The target is a bacterial ribosomal protein S18-alanine N-acetyltransferase, possibly a single domain of it.

Target sequence: MRKPAPRLAEGFRARFRTWELQAEPYGPEHLPAVLALEDACFAAPWSEQLLREEAQPRSHAWNLVVRVDGAVRAFLFNWVVLDEMHLLNFAVDPPLQGRGIGGFLMDWMLAEAARNGYRRVSLEVRASNESAIALYTSRGFRRVFVRKGYYTDNDEDALIMVCDLEAPDAR

Starting nanobody, numbered sequentially along the chain: EVQLVESGGGLVQAGGSLRLSCVASGIDLSKSINAWYRQPPGNERDWVATIIGLFTYYADSVKGRFTVSRDNAKNTLYLQMNSLEPEDTATYYCWDNYANIWGQGTLVTVSS

Folding the sequences together gives this model.
């Protein structure tokens, strides 16, 4: 019997170190801030049109923006299918990078997925992105595959990484 | 060699407490998701508790009585079990997601 899709949290409030963090659903009112984060964080950012489309409610999307002391400084965009989650896009404002915020947000996202019955989270990352790979590895992701020439801007390989949220052989 | 070794099980009276330990070698628990499972006699292995970074989650049957924690300096996962009931009688296993390995288990027997 197929279960209905689990209901993922629409956000959270937490204090982390010296920061007040508040996650909330990504919507059209956040577009200017998310555009700025995309441009600041990525060499090949998502287009404004794609970000505008992603701001619309969708049953397969779990897209959050994160306020740090009141200002949107991070986001996590996910698609979900059945009991699996795919992290599509994740950014933390460059001045805040390297301070543990990314790890906290990743842990929260993984815990929320686990609580709602998702069995794994997957992502693609540029092979050259050592800091992102280190972050994901430190949060239980492992490399499972290399997709040659995946990034068309420079023919860079992608690492496919997976985090198992429950023991595969417990079922 | 990568190993998880559980300890701290034993016989305890209903209402009592035990603390289980799971010591890891060959892997760094601070970079993993870890969980406790239990297998009651004659039954399948059931999920008990999970720790992901600063977050913890529990099966409904143990909420408020059990606490999972991790000491990264000792590379050790813990399960504090309070207000034990005879239905908690089981072999308890720790699990690590990065290496996808189990310990050998530690038996907890709760007498009425």

All structures and effects on binding described here are computed predictions, not measurements.

## Trial 1: L54E

L54E, in CDR2, is strongly favored by the calculation. The leucine rests against F104 on a target helix, whereas the glutamate keeps no steady contact with the target. Exposure to water suits a charged side chain, but the contacts do not explain so large a gain. The variant becomes the template, the best design so far and the basis for the next mutation.

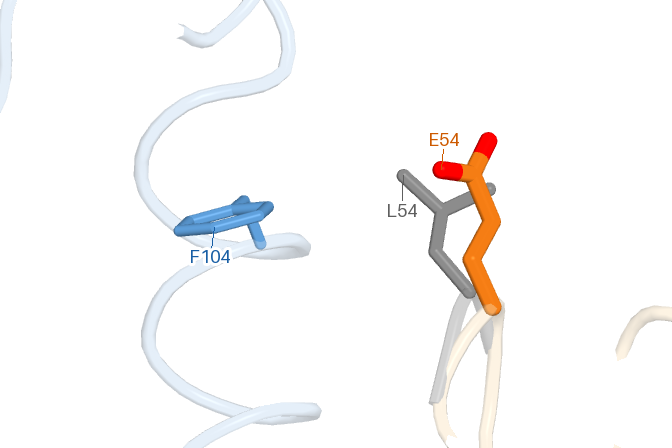
L54E beside target F104, with the old side chain in gray, the new one in orange and the target in blue. Dashes in these pictures mark polar contacts in a single prediction; the discussion ignores those that don't recur across predictions.

## Trial 2: K31N

The CDR1 mutation K31N is a predicted loss. Both side chains lie against target S138, but only with lysine does the backbone at this position form a hydrogen bond to the backbone of target G140. Since that bond involves no side-chain atoms, the lysine may help indirectly, by influencing how the loop sits. The template keeps K31.

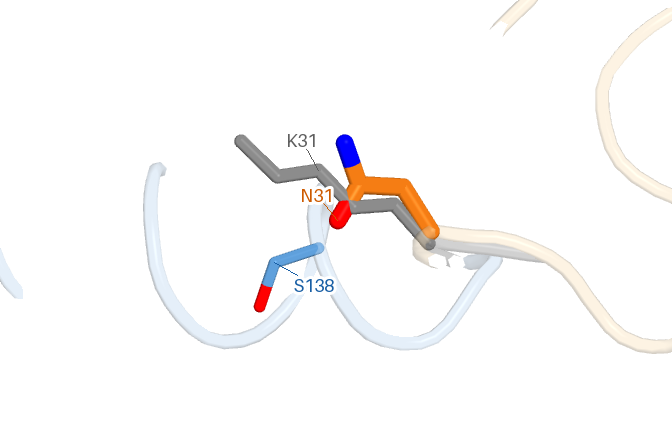
K31N with target S138.

## Trial 3: I52L

By the score, I52L is far inferior, and it is dropped. The CDR2 isoleucine nestles against D107, L110 and A111 on the target helix, while the leucine variant cannot be placed on the target with confidence. The two residues are equally large and similarly hydrophobic, which suggests that shape matters here: isoleucine branches closer to the backbone.

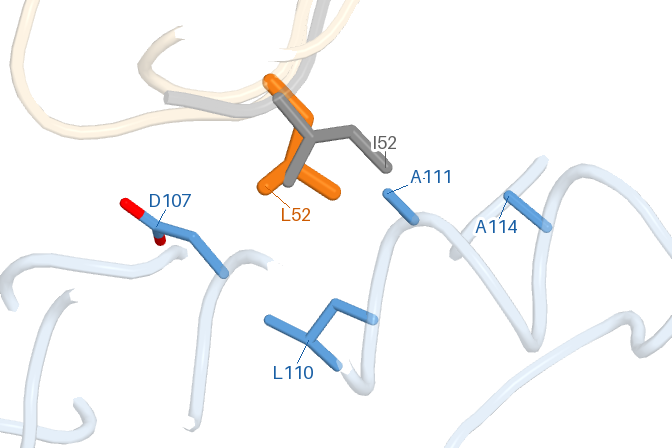
I52L with target D107, L110, A111 and A114.

## Trial 4: K31F+T56W

The calculation disfavors K31F+T56W. In CDR1, the phenylalanine touches target S138 and R139, but the backbone hydrogen bond to target G140 disappears. In CDR2, the tryptophan only grazes target R115, just as the threonine does, so its bulk adds little contact. The missing bond echoes K31N, although the two mutations cannot be judged separately. Neither is kept.

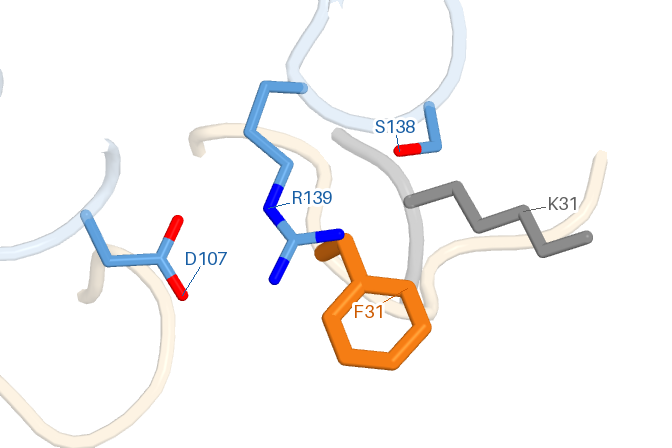
K31F with target D107, S138 and R139.

## Trial 5: W95L

W95L, in CDR3, brings a large predicted loss and is discarded. The tryptophan lies along target D164, L165, E166 and A167, where a strand runs into a loop. With leucine, the nanobody is modelled in a different pose, and position 95 meets target R15 instead. The broad, flat ring probably anchors the original arrangement by covering a stretch that leucine is too small to span.

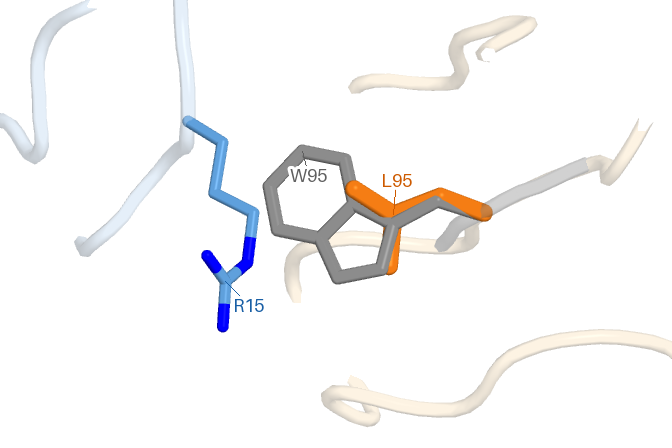
W95L with target R15, the old binder superimposed on the new pose.

## Trial 6: I52R+F55Y

Together, the CDR2 mutations I52R+F55Y are heavily disfavored by the calculation. In the template, I52 contacts target D107, L110 and A111, and F55 contacts target F104, D107, W108 and A111. The variant has no reliable pose. A long, charged arginine and an added hydroxyl may both fit poorly on this largely hydrophobic helix face, but the trial cannot apportion the loss. The template is unchanged.

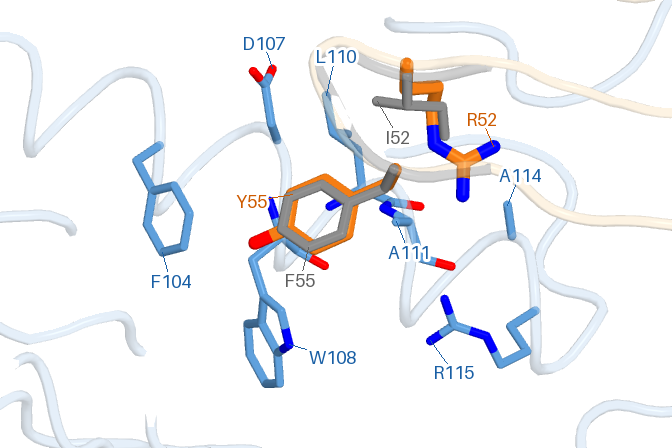
I52R+F55Y superimposed on the template's pose, with target residues including F104, D107, W108, L110 and A111.

## Trial 7: Y57Q+Y98H

Y57Q+Y98H is superior by the score. In CDR2, Y57 leans on target A114 and R115. The glutamine stays against R115 and adds a hydrogen bond to the backbone of target A111, a role that suits its flexible amide side chain. In CDR3, Y98 covers target T137, G140 and R142, whereas the smaller histidine only brushes target F141 and R142.

The new hydrogen bond is a plausible source of the gain, but neither mutation is tested alone. Both enter the template.

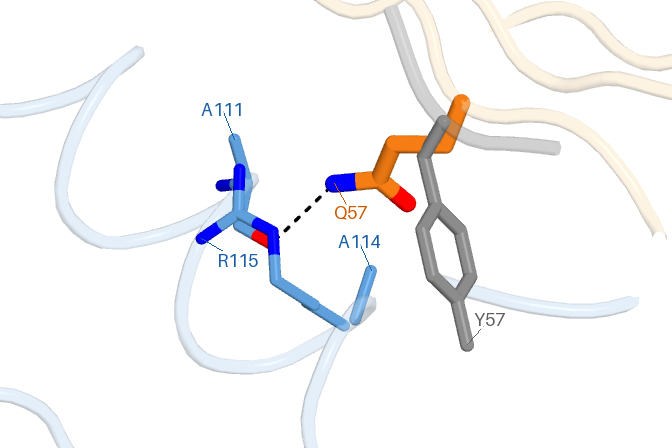
Y57Q with target A111, A114 and R115.

## Trial 8: I52V+G53D

A large predicted loss follows I52V+G53D in CDR2. The template's I52 fits against target D107, L110 and A111, with G53 just within reach of D107, but the variant yields no trustworthy complex. Valine keeps the branching of isoleucine while filling less space, and aspartate would bring a negative charge near the acidic D107. Either could be responsible, and neither is carried forward.

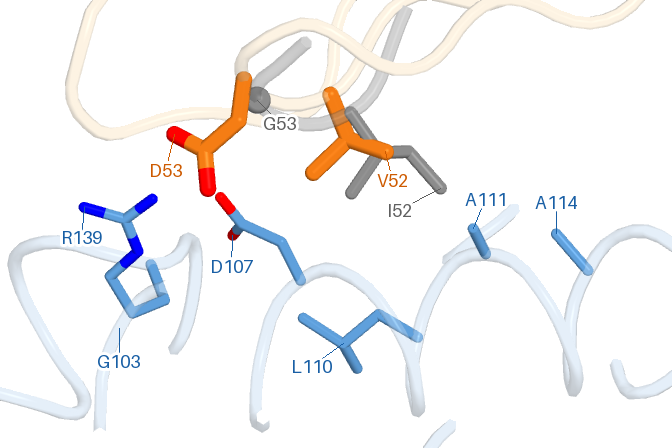
I52V+G53D overlaid on the template's pose, with target residues including D107, L110 and A111.

## Trial 9: K31Q

K31Q is far inferior by the score. Glutamine preserves the contact with target S138 but not the backbone hydrogen bond to target G140. Elsewhere, binder I33 comes away from target C163, and binder N97 loses its own hydrogen bond to the G140 backbone. These changes span CDR1 and CDR3, suggesting that this whole side of the interface shifts. Lysine stays.

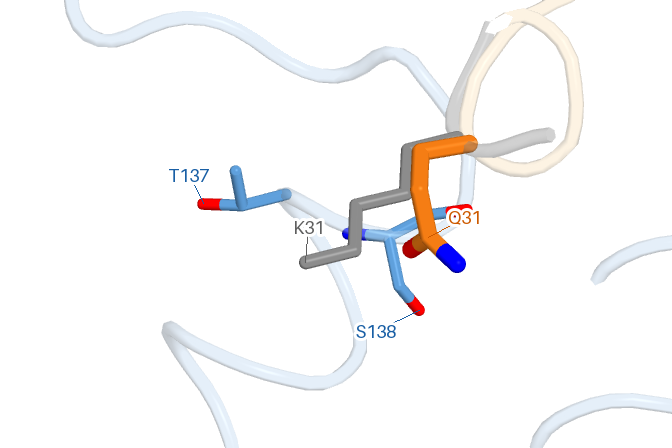
K31Q with target T137 and S138.

## Trial 10: S32T

In CDR1, S32T is disfavored by the calculation. The serine sits at the fringe of target G140, while the threonine forms a backbone-to-backbone hydrogen bond with target S138. Binder H98 also settles against G140. However, binder K31 and N97 lose their hydrogen bonds to G140, binder I33 leaves target C163, and K31 ends up near the positive charge of target R139.

The extra methyl group appears to reseat the loop, giving up more than the new bond supplies. The template retains serine.

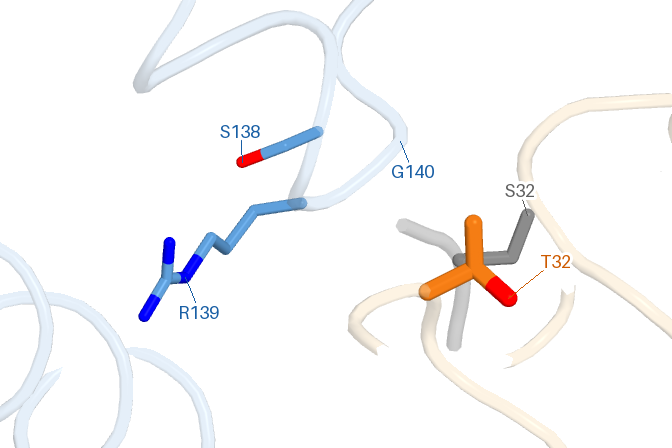
S32T with target S138, R139 and G140.

## Trial 11: S32R

S32R gives a large predicted loss and is set aside. Serine makes only marginal contact with target G140, yet with arginine the binder's placement becomes uncertain. Taken with S32T, this suggests that the loop has little room for a larger side chain here. A residue can matter even when it contributes little direct contact.

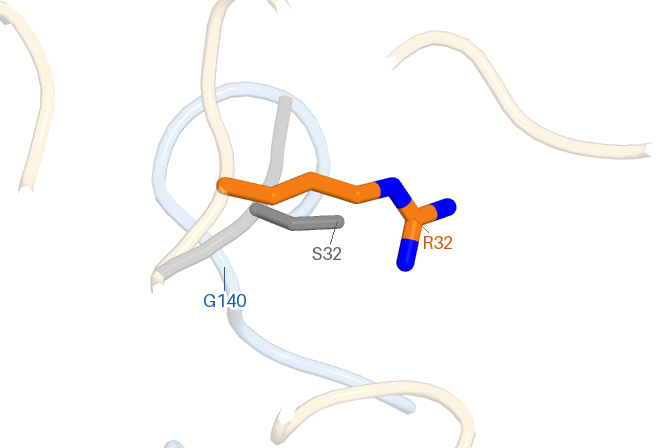
S32R superimposed on the template's pose, with target G140.

## Trial 12: S30Y

The calculation strongly disfavors S30Y, also in CDR1. Serine and tyrosine alike only skim target S138, and the changes appear at other positions. Binder I33 moves from target C163 to L165, and binder K31 comes up against the like-charged target R139. The hydrogen bonds from binder K31 and N97 to target G140 are lost. As with S32T, a larger residue seems to displace the loop, and the mutation is not kept.

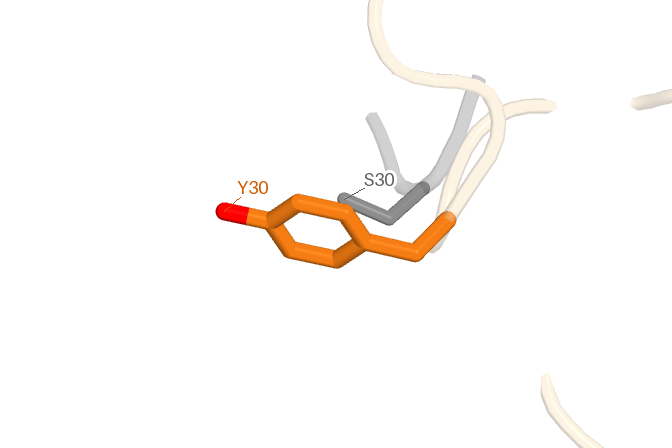
S30Y, with no target residue close enough to be drawn.

## Trial 13: N100K

N100K, in CDR3, is far inferior by the score. The asparagine rests on P168 in a target loop, and the lysine variant has no dependable pose. Lysine is longer and positively charged, and it may not fit the same space, but the single lost contact does little to explain an effect this large. N100 remains in the template.

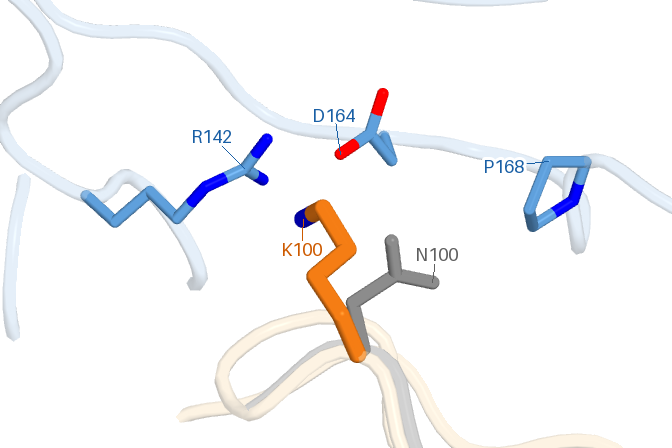
N100K overlaid on the template's pose, with target R142, D164 and P168.

## Trial 14: F55P

For F55P in CDR2, the predicted loss is large. The phenylalanine spreads across target F104, D107, W108 and A111, while the proline variant cannot be positioned with confidence. Proline removes the aromatic ring from this patch and also constrains the backbone, so it could disturb both the packing and the shape of the loop. The template keeps phenylalanine.

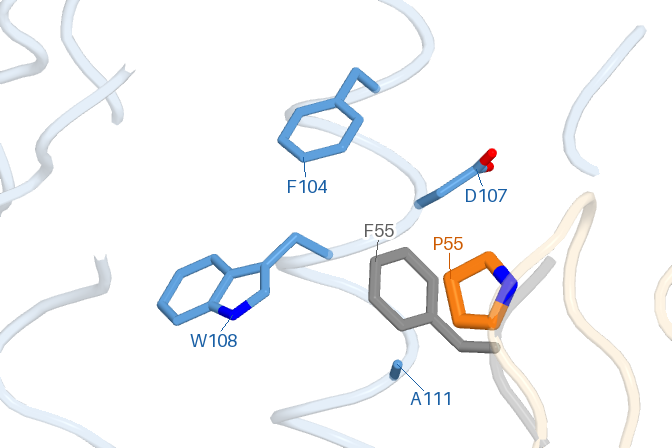
F55P with target F104, D107, W108 and A111.

## Trial 15: G53N+Q57W

The CDR2 pair G53N+Q57W is strongly disfavored by the calculation. Where glycine hardly reaches target D107, asparagine presses against it and forms a hydrogen bond. Tryptophan covers target A111, A114 and R115 but gives up the glutamine's hydrogen bond to the A111 backbone. Farther away, binder K31 and N97 lose their bonds to target G140, and binder I33 separates from target C163.

Added bulk against the helix may shift the nanobody enough to loosen these other contacts. The share of each mutation is unknown, and both are dropped.

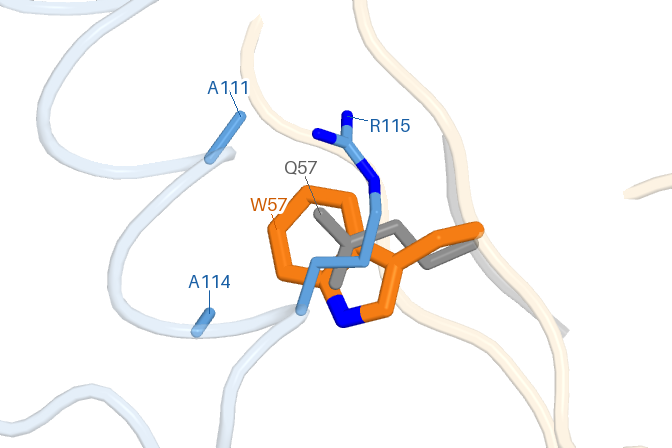
Q57W with target A111, A114 and R115.

## Trial 16: H98L

H98L, in CDR3, is a predicted gain. The histidine makes only glancing contact with target F141 and R142, whereas leucine sits against G140 and F141 in the target loop. A compact, nonpolar side chain probably fits this surface more closely than the polar ring does. Tyrosine also touches G140 in earlier designs, but it is never compared directly with leucine. H98L joins the template.

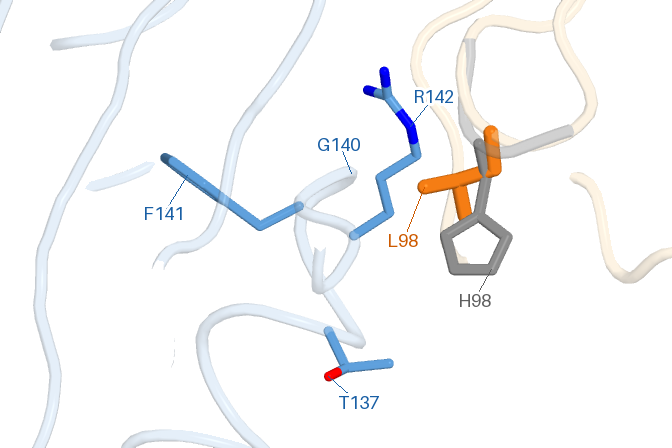
H98L with target T137, G140, F141 and R142.

## Trial 17: K31D

By the score, K31D in CDR1 is far inferior, and it is not adopted. With lysine, this position contacts target S138 and forms the backbone hydrogen bond to target G140. With aspartate, no convincing pose emerges. Charge reversal may contribute, but the neutral replacements also lose that bond, so the more general inference is that lysine supports the loop placement that allows it.

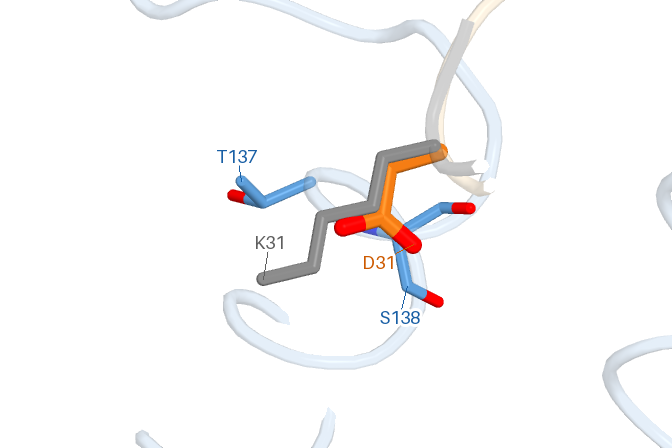
K31D superimposed on the template's pose, with target T137 and S138.

## The resulting design and what the predictions favor

The best design overall is the template from trial 16: EVQLVESGGGLVQAGGSLRLSCVASGIDLSKSINAWYRQPPGNERDWVATIIGEFTQYADSVKGRFTVSRDNAKNTLYLQMNSLEPEDTATYYCWDNLANIWGQGTLVTVSS

It differs from the starting nanobody by L54E+Y57Q+Y98L, with position 98 changed by way of histidine. It is far superior to the start by the score, and its interface is modelled with confidence.

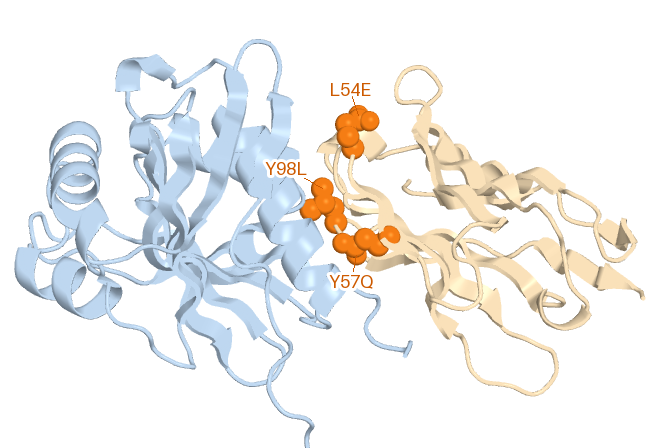
The final complex, with the target in pale blue, the binder in pale orange and the side chains that differ from the start as orange spheres.

On the target helix from F104 to R115, the predictions favor closely fitting hydrophobic side chains: isoleucine at binder position 52 and phenylalanine at 55. Glutamate is preferred to leucine at 54, despite making no steady contact. Glutamine at 57 hydrogen-bonds to the backbone of target A111 and R115, although its benefit is seen only as part of a pair. Likewise, the support for glycine at 53 comes only from paired mutations.

Around target G140, the predictions favor lysine at binder position 31, small serines at 30 and 32, and a nonpolar leucine at 98. In this arrangement, binder K31 and N97 hydrogen-bond to the G140 backbone, and binder I33 rests on target C163.

Along target D164 to A170, they favor the broad ring of binder W95 and asparagine over lysine at 100. Binder N97 bonds to the backbone of target D164, while framework residues Y37 and W102 meet target A167, Y37 through a hydrogen bond to its backbone. These three binder positions are never varied, so their preferences are untested.

The changes to avoid are replacing binder K31 or I52, removing the aromatic rings at 55 or 95, and enlarging positions 30 or 32. A new local contact is no assurance of a predicted gain, particularly when it comes at the expense of the hydrogen bonds to target G140.